The target is peptide-methionine (R)-S-oxide reductase from Rosistilla, an enzyme of a family that returns oxidized methionine to its normal form. The sequence shown may be one domain of the protein.

Target sequence: MIVSKKRWRWAIGTATAAIGLWTVSLANLNTRADDGAGKSRNAAQADAADWGPNAPEYTPKTPRELRKTLTRMQYSVTQQADTERAFTGPYWDSKQDGIYTCVVCGLPLFDSSTKFKSGTGWPSYWKPIREGNVGTKTDWKMLYPRTEVHCKRCKAHLGHVFNDGPQPTGLRYCMNGASLNFRERSTLEDSNETAKPGE

The binder is a small protein of 78 residues, built from three helices joined by loops.

Starting binder sequence: MDERLYDPAVFVFWFDHPDEIDAWMKENLGVDPDELPEAEEITSSEELRARMLDIRRQVLAAHREGIEAEYRRLLAAQ

Predicted complex (target, then binder):
């Protein structure tokens, strides 16, 4: 019998997978927690979350539903914390005016006004549209402590944030284009919706 | 060297050569990438943090030429 063999895992993949198992169970636990018949605890959580005026209503989806609605790359990035190859994904060179949203749940994440050309081959932003719409955690992708960024609502992996960005924040939110959808601002104004920077 | 482009260059090189780097770690360090600890475990242990950073340093040193080539490519694309 082989003894003393230590098991080591890539921190990013396994940590996200564990969180993903939680989100998979959300259809039975946290998703049902938003059951309208549920008590004030679910309402209190909803009241604490202010996603802004343009956040669409969202019901968490199962992994099976996500695999049917997401492309392979979108699923790999958002659900498995993979990274698209530089210069191959959408948006890295886009100059369109509008709002970048979570590809999974549609939550507004970045305004195009904070987008800048970083030269890295990934779309980059110097702040989120609202601070409360993104979450962060430490990961060890490529054996280095990095700050992972995810959608605060659905926990979809988005990318990483670095301290080498431009003024005024000094931050570079380096996002996978496959984690994002885009809504043109003109379309939002036509619908009488307004997506503004969170500040 | 521009630090803003160096980290992306390391990322691009590692992403493009994952099997080569994994094999190098197994062959030269006895490290199986599939057996690395979880992020929470590494973050909470000074010993594991130091070990991960040490492994990384050795990987980067062994692949310096390829990483520098990626850095020059990113710099030219600025």
């Amino acid at each position: 019998m082989i003894v003393s063999k230590k098991r080591w895992r890539w921190a990013i993949g396994t940590a996200t997978a564990a969180i993903g198992l939680w989100t998979v169970s959300l259809a039975n636990l946290n998703t049902r927690a938003d059951d309208g018949a549920g008590k004030s605890r679910n309402a209190a959580q909803a009241d604490a979350a202010d996603w802004g005026p343009n956040a669409p209503e969202y019901t968490p989806k199962t992994p099976r539903e996500l695999r049917k609605t997401l492309t392979r790359m979108q699923y790999s990035v958002t659900q498995q914390a993979d990274t698209e190859r530089a210069f191959t994904g959408p948006y890295w060179d886009s100059k369109q005016d509008g709002i970048y949203t979570c590809v999974v749940c549609g939550l507004p994440l970045f305004d195009s006004s904070t987008k800048f050309k970083s030269g890295t081959g990934w779309p980059s932003y110097w702040k989120p549209i609202r601070e409360g719409n993104v979450g962060t955690k430490t990961d060890w992708k490529m054996l280095y402590p990095r700050t992972e960024v995810h959608c605060k609502r659905c926990k979809a992996h988005l990318g990483h944030v670095f301290n080498d960005g431009p003024q005024p924040t000094g931050l570079r939110y380096c996002m996978n284009g496959a984690s994002l959808n885009f809504r043109e601002r003109s379309t939002l104004e036509d619908s009488n919706e307004t997506a503004k920077p969170g500040e | 060297m521009d630090e803003r482009l160096y980290d992306p260059a390391v990322f691009v090189f590692w992403f493009d050569h994952p099997d080569e780097i994994d094999a190098w770690m197994k062959e030269n360090l006895g490290v199986d990438p599939d057996e690395l600890p979880e992020a929470e475990e590494i973050t909470s242990s000074e010993e594991l943090r130091a070990r991960m950073l040490d492994i990384r340093r050795q990987v980067l040193a062994a692949h310096r030429e390829g990483i520098e080539a990626e850095y020059r490519r990113l710099l030219a694309a600025q």

The site is a patch of the target rich in aromatic and greasy side chains. Target loops supply T83, F87, T120, W122, W140, M142, L143 and Y144, with the positive charge of R85 among them. In the starting model, binder helix 1 lays F11 against T83, W122 and M142, and W14 against M142 and L143, while D16 forms a salt bridge with R85. Helix 3 brings R49, M52 and L53 to W140, R56 to M142, L143 and Y144, and L74 to F87. Between them, T43 on helix 2 hydrogen-bonds to W140.

Nobody has made or tested any of these binders: the structures and the effects on binding are all computer predictions. Each variant below starts from the parent sequence, meaning the best design so far. Try to answer each question before reading on.

## P8G, F11N and T43E

Would you expect P8G and F11N on helix 1, together with T43E on helix 2, to help this binder engage the target? Yes, the three swaps together are predicted to help, and this variant becomes the parent sequence.

The binder's P8 sat against the target's T120, whereas G8 only grazes W122. F11 touched T83, W122 and M142, and N11 keeps just M142. At position 43, the hydrogen bond to W140 survives and E43 also rests on T138, perhaps because glutamate is longer than threonine. The binder shifts as a whole, and its unchanged R4 now lies against R172 despite their matching charges. Nothing here shows which swap deserves the credit.

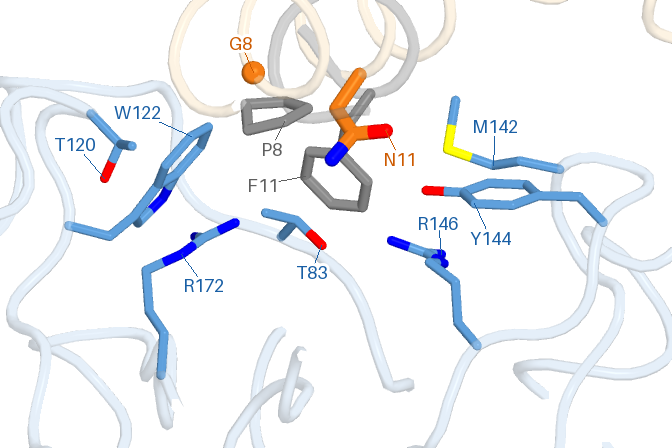
Close-up of P8G and F11N with target residues T83, T120, W122, M142, Y144, R146 and R172; the old side chains are gray, the new ones orange and the target's residues blue. Only one of the repeated predictions is pictured each time, with dashes for its possible hydrogen bonds; the description keeps to bonds found in a majority of the models.

## W14L and L36F

Tell me whether W14L on helix 1 and L36F in the loop before helix 2 affect how the binder binds the target. They seem to: binding is predicted to weaken, so the parent sequence stays.

W14 lies across M142 and L143 of the target, and L14 holds only M142. F36 does the opposite, adding contact with W10 and L143 where L36 had only a light touch on L143. The pose moves, and the binder's I55 loses its own hold on L143. One likely reason is that leucine offers less surface than tryptophan, but the two swaps came together and can't be separated.

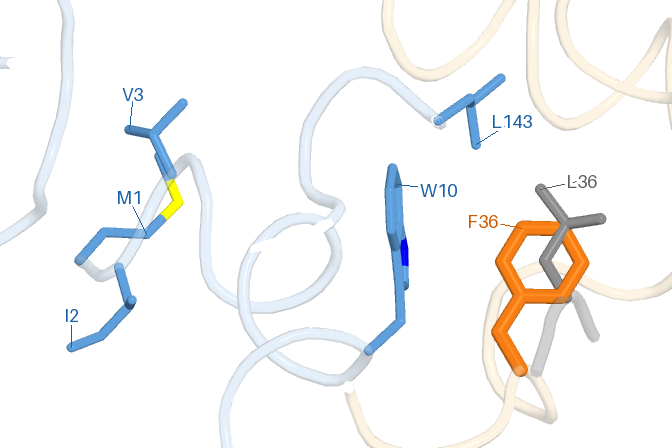
Close-up of L36F with target residues M1, I2, V3, W10 and L143.

## R49E

Would R49E, near the start of helix 3, hurt how this binder sticks to the target? Yes, it's predicted to hurt, and the parent sequence is kept.

This swap comes alone, so the loss belongs to it. The contact list hardly explains it, though: R49 rests on the target's W140, and so does E49, in a slightly shifted pose. What changes is the charge. A positive side chain generally suits the face of an aromatic ring better than a negative one, which may be the reason.

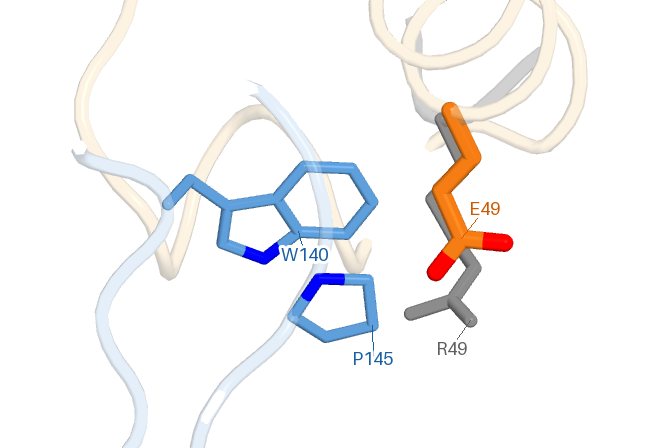
Close-up of R49E with target residues W140 and P145.

## R4E and L53D

What consequence do R4E, near the start of helix 1, and L53D on helix 3 have for the binding of the binder to the target? Binding is predicted to become much weaker, and the parent sequence stands.

R4 touched T120, D164 and R172 of the target. E4 keeps only a faint contact with D164. L53 had been nestled against W140 and Y144, while D53 just brushes L143. The shifted pose does bring V12 onto A86, but that doesn't make up the difference. Both swaps probably put a negative charge in a poor place, one near an acid and the other where a greasy side chain had met aromatic rings. Their shares of the loss remain unknown.

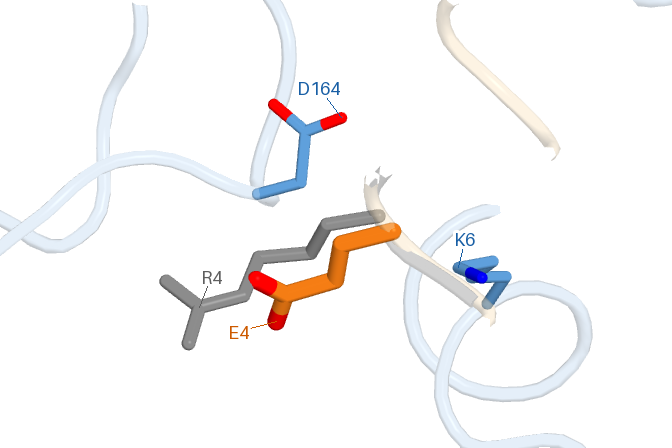
Close-up of R4E with target residues K6 and D164, the old binder laid onto the new pose.

## D32M, R49V and R56Y

Is binding to the target worse or better with D32M in a loop and R49V and R56Y on helix 3? Much worse, according to the prediction, and the parent sequence doesn't change.

In the parent sequence, D32 has no lasting contact with the target. R49 rests on W140, and R56 hydrogen-bonds to the backbone of M142 while lying against L143 and Y144. The model can't place this variant reliably, so there are no new contacts to read. Two of the three swaps remove a positive charge from the interface, which may matter, but the trial can't tell them apart.

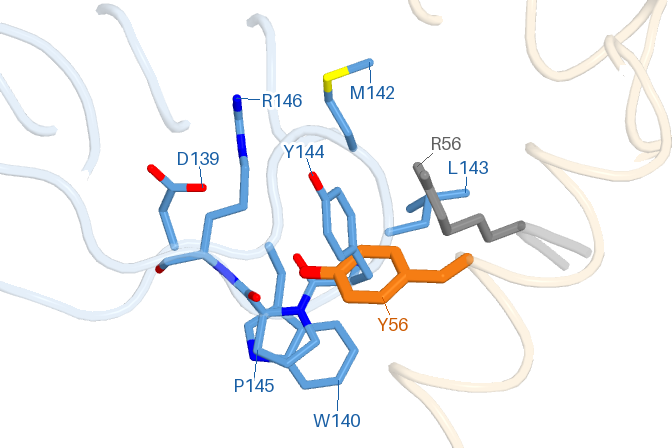
Close-up of R56Y with target residues D139, W140, M142, L143, Y144, P145 and R146, the variant laid onto the earlier design's pose.

## R4S and W14L

Honestly, are R4S and W14L, both on helix 1, bad news for binding? Yes, binding is predicted to suffer, and the parent sequence remains.

S4 only skims D164 and R172 on the target, where R4 had firmer contact with both and with T120. L14 again holds M142 without L143, and I55 again lets go of L143 as the pose moves. Both new side chains are smaller than the ones they replace, so lost contact surface is a fair guess at the cause. Which swap costs more isn't clear.

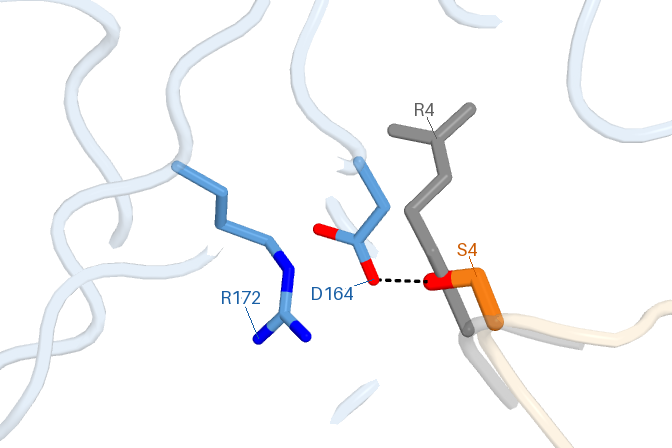
Close-up of R4S with target residues D164 and R172, the old binder laid onto the new pose.

## R4W, E43Y and R56I

Would you expect R4W on helix 1, E43Y on helix 2 and R56I on helix 3 to help this binder engage the target? No, together they are predicted to hinder engagement badly, and the parent sequence is retained.

All three positions were at work. R4 met T120, D164 and R172 of the target, E43 hydrogen-bonded to W140 and touched T138, and R56 hydrogen-bonded to the backbone of M142. The variant has no trustworthy placement, so its own contacts are unknown. Each swap takes away a charged side chain, and that shared loss may be part of the cause.

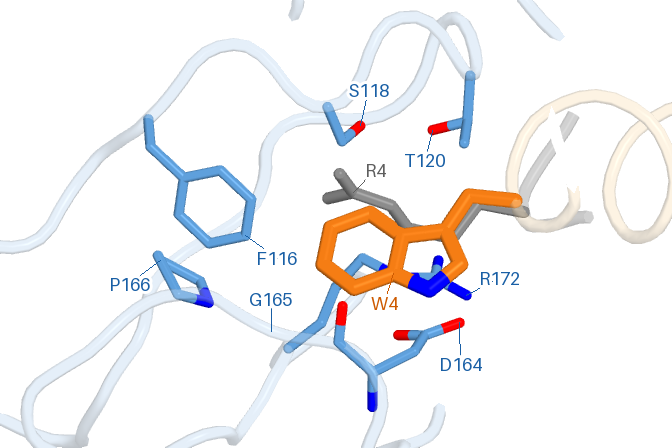
Close-up of R4W with target residues F116, S118, T120, D164, G165, P166 and R172, the variant laid onto the earlier design's pose.

## L74D

Tell me whether L74D, toward the end of helix 3, affects how the binder binds the target. It seems to: binding is predicted to improve, and this variant becomes the parent sequence.

The swap is alone, so the gain is its own. Yet both L74 and D74 rest against the target's F87, and apart from a shift in pose, the contacts don't explain the improvement. It may simply be that a bulky, greasy side chain isn't needed at this spot.

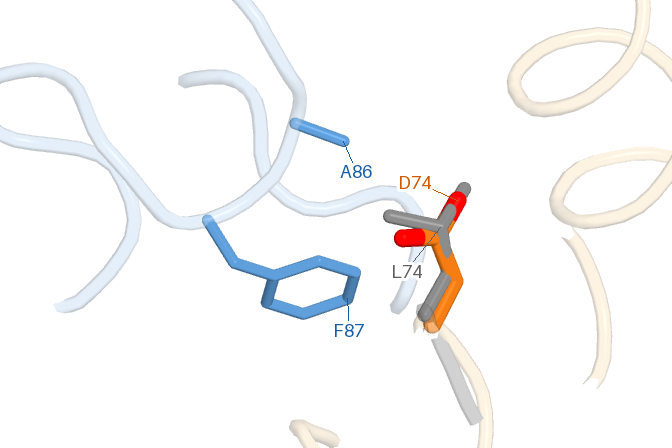
Close-up of L74D with target residues A86 and F87, the old binder laid onto the new pose.

## E35V

Would E35V, in the loop before helix 2, hurt how this binder sticks to the target? No, there is likely no real effect, and the parent sequence carries on.

E35 makes no steady contact with the target, and V35 gains only a faint one with W8. With so little touching before or after, a flat result is unsurprising, even though the pose moves a little.

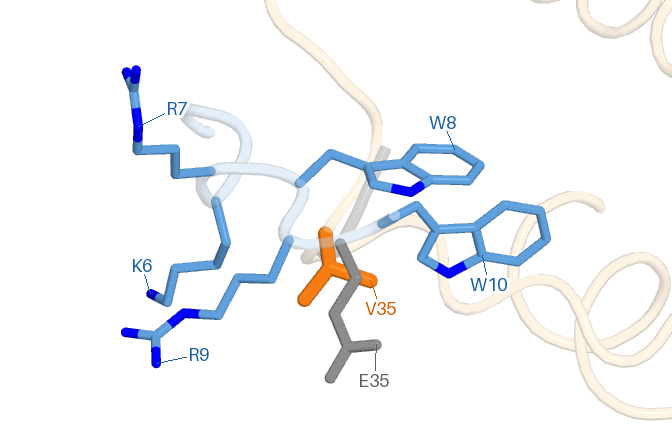
Close-up of E35V with target residues K6, R7, W8, R9 and W10, the old binder laid onto the new pose.

## L36M

What consequence does L36M, one position further along the same loop, have for the binding of the binder to the target? None to speak of: binding is predicted to be about the same, and the parent sequence stays.

On paper M36 looks busier. It rests on W140 and L143 of the target, where L36 only skimmed L143. The added contact brings no predicted gain, a reminder that more touching isn't always tighter binding. Leucine and methionine are both greasy and similar in size, which fits the result.

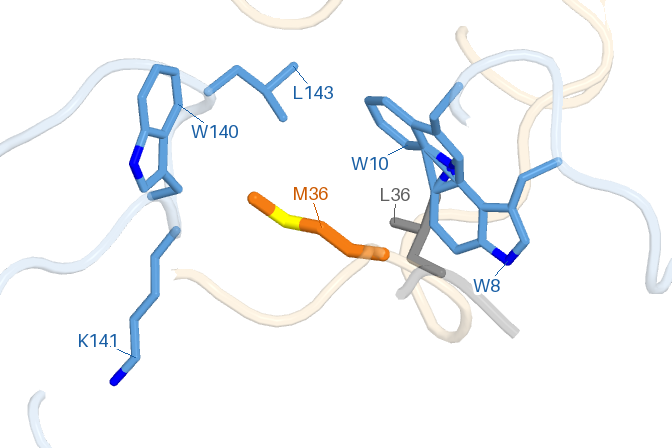
Close-up of L36M with target residues W8, W10, W140, K141 and L143.

## L53I, R57K and A77I

Is binding to the target worse or better with L53I, R57K and A77I, all on helix 3? Neither: it is predicted to be about the same, and the parent sequence is kept.

I53 stays on the target's W140 but loses Y144. Position 57 has no steady contact with either side chain, and position 77 rests on F87 with both. These are gentle swaps, greasy for greasy and positive for positive, which probably explains the quiet outcome. Small opposing effects could still be hidden inside the group.

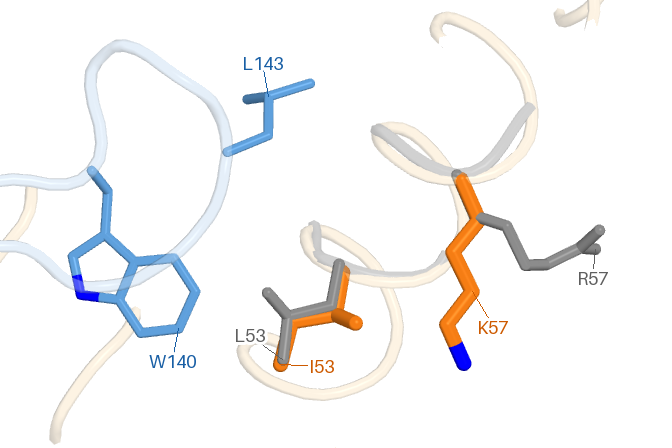
Close-up of L53I and R57K with target residues W140 and L143, the old binder laid onto the new pose.

## N11Y and P18L

Are N11Y and P18L, both on helix 1, bad news for binding? No, good news: binding is predicted to rise, and this variant becomes the parent sequence.

N11 touched only M142 on the target. Y11 reaches T83, M142 and R146, putting an aromatic ring back at this position. P18 had no steady contact, while L18 settles against K5 and W8. As the pose shifts, the binder's D22 also gains a salt bridge with R7. The larger side chains plausibly help by covering more of the target, though the two swaps share the credit.

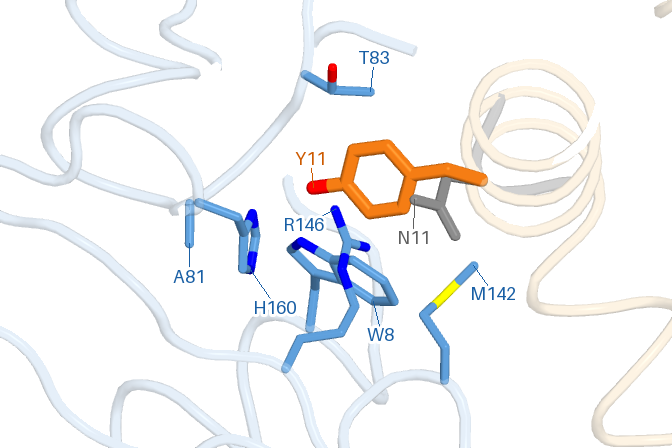
Close-up of N11Y with target residues W8, A81, T83, M142, R146 and H160, the old binder laid onto the new pose.

## R4E, V12D and W14Y

Would you expect R4E, V12D and W14Y, all on helix 1, to help this binder engage the target? No, they are predicted to hinder it severely, and the parent sequence holds.

In the current parent sequence, R4 forms a salt bridge with the target's D164 and hydrogen-bonds to that residue's backbone. V12 lies against R85 and W122, and W14 against M142 and L143. The variant can't be placed with confidence, so the new contacts stay unknown. Turning R4 into an acid would set like charges against each other at D164, a probable part of the loss, but not one this trial isolates.

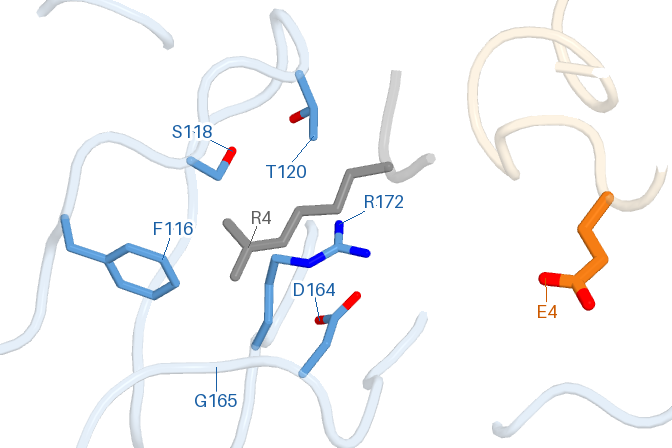
Close-up of R4E with target residues F116, S118, T120, D164, G165 and R172, the variant laid onto the earlier design's pose.

## D74A

Tell me whether D74A, on helix 3, affects how the binder binds the target. It doesn't appear to: predicted binding is about the same, and the parent sequence stays.

D74 rests on the target's F87, and A74 only grazes it. Since alanine does about as well as aspartate, the negative charge is probably not what made this position better than it was with leucine.

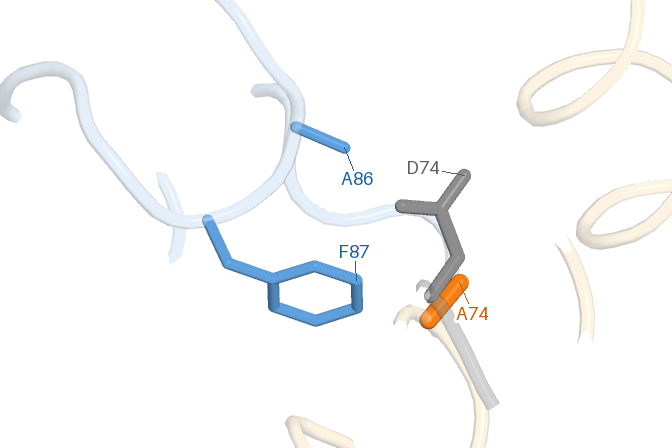
Close-up of D74A with target residues A86 and F87.

## R4A

Would R4A, on helix 1, hurt how this binder sticks to the target? Yes, it's predicted to hurt, and the parent sequence is unchanged.

Here position 4 is tested alone. A4 gives up the salt bridge with D164 and the hydrogen bond to its backbone, leaving light touches on T120, D164 and R172. Elsewhere, Y11 gains a hydrogen bond to T83 and Q78 meets G119, while F15 loses T83. Those gains don't offset the drop, which most likely reflects the missing positive charge beside an acid.

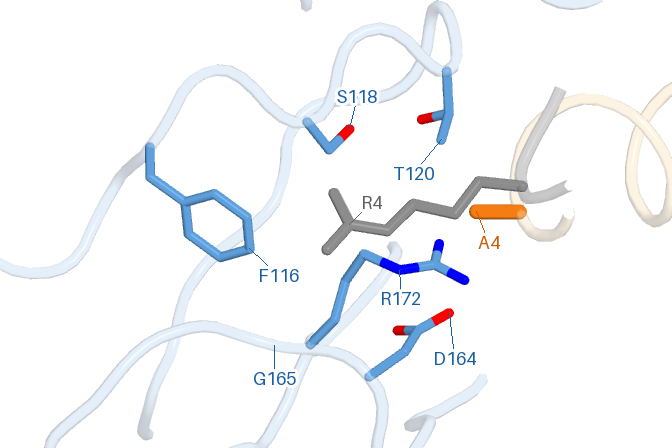
Close-up of R4A with target residues F116, S118, T120, D164, G165 and R172.

## D34S, E38P and E70S

What consequence do D34S and E38P, in the loop before helix 2, and E70S on helix 3 have for the binding of the binder to the target? Binding is predicted to become weaker, and the parent sequence is not replaced.

S34 picks up contact with the target's K6, and position 38 has no steady contact before or after. E70 had a salt bridge with R85, and S70 has none. Y11 gains a hydrogen bond to T83 and L36 meets W10, but F15 loses T83. The broken ion pair is the likeliest culprit, though the grouped swaps leave that unproven.

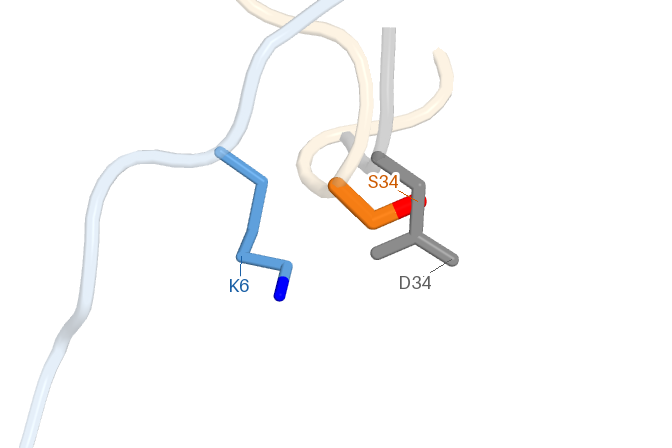
Close-up of D34S with target residue K6, the old binder laid onto the new pose.

## The best design

The best design overall is the N11Y and P18L variant, which also carries P8G, T43E and L74D from earlier rounds. It is predicted to bind far better than the starting binder.

Final binder sequence: MDERLYDGAVYVFWFDHLDEIDAWMKENLGVDPDELPEAEEIESSEELRARMLDIRRQVLAAHREGIEAEYRRDLAAQ

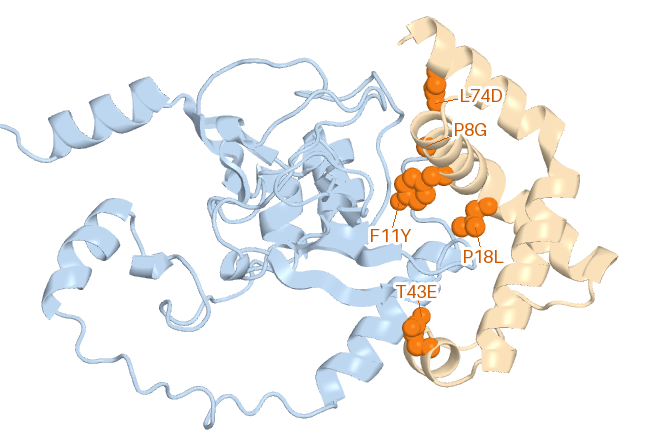
The whole final complex, with the target in pale blue, the binder in pale orange and the side chains that differ from the start as orange spheres.

## What this target wants from a binder

The predictions favor a positive side chain at binder position 4, facing the target's D164. Alanine alone weakens binding there, and serine, tryptophan and glutamate all appear in losing groups. They also favor arginine at 49, beside W140, where glutamate alone does harm.

Around the target's W140, M142, L143 and Y144, greasy and aromatic side chains look right. Keep W14, since leucine and tyrosine appear there only in losing groups. Keep position 53 greasy: isoleucine is tolerated within a neutral group, while aspartate sits in a badly losing one. R56 also looks worth keeping, though it was never tested alone.

Y11, L18 and E43 all arrived in winning groups, so they are sensible choices whose separate worth is unknown. Acids that pair with the target's arginines, such as D16 and E70 with R85 and D22 with R7, also look useful, with only grouped evidence for E70 and no direct test of the other two.

At position 74, beside F87, avoid leucine; aspartate and alanine serve about equally well. Position 36 accepts leucine or methionine, and 35 seems to matter little. Above all, avoid placing acids near D164 or against the aromatic patch without a clear partner, and don't count on extra contacts alone to improve binding.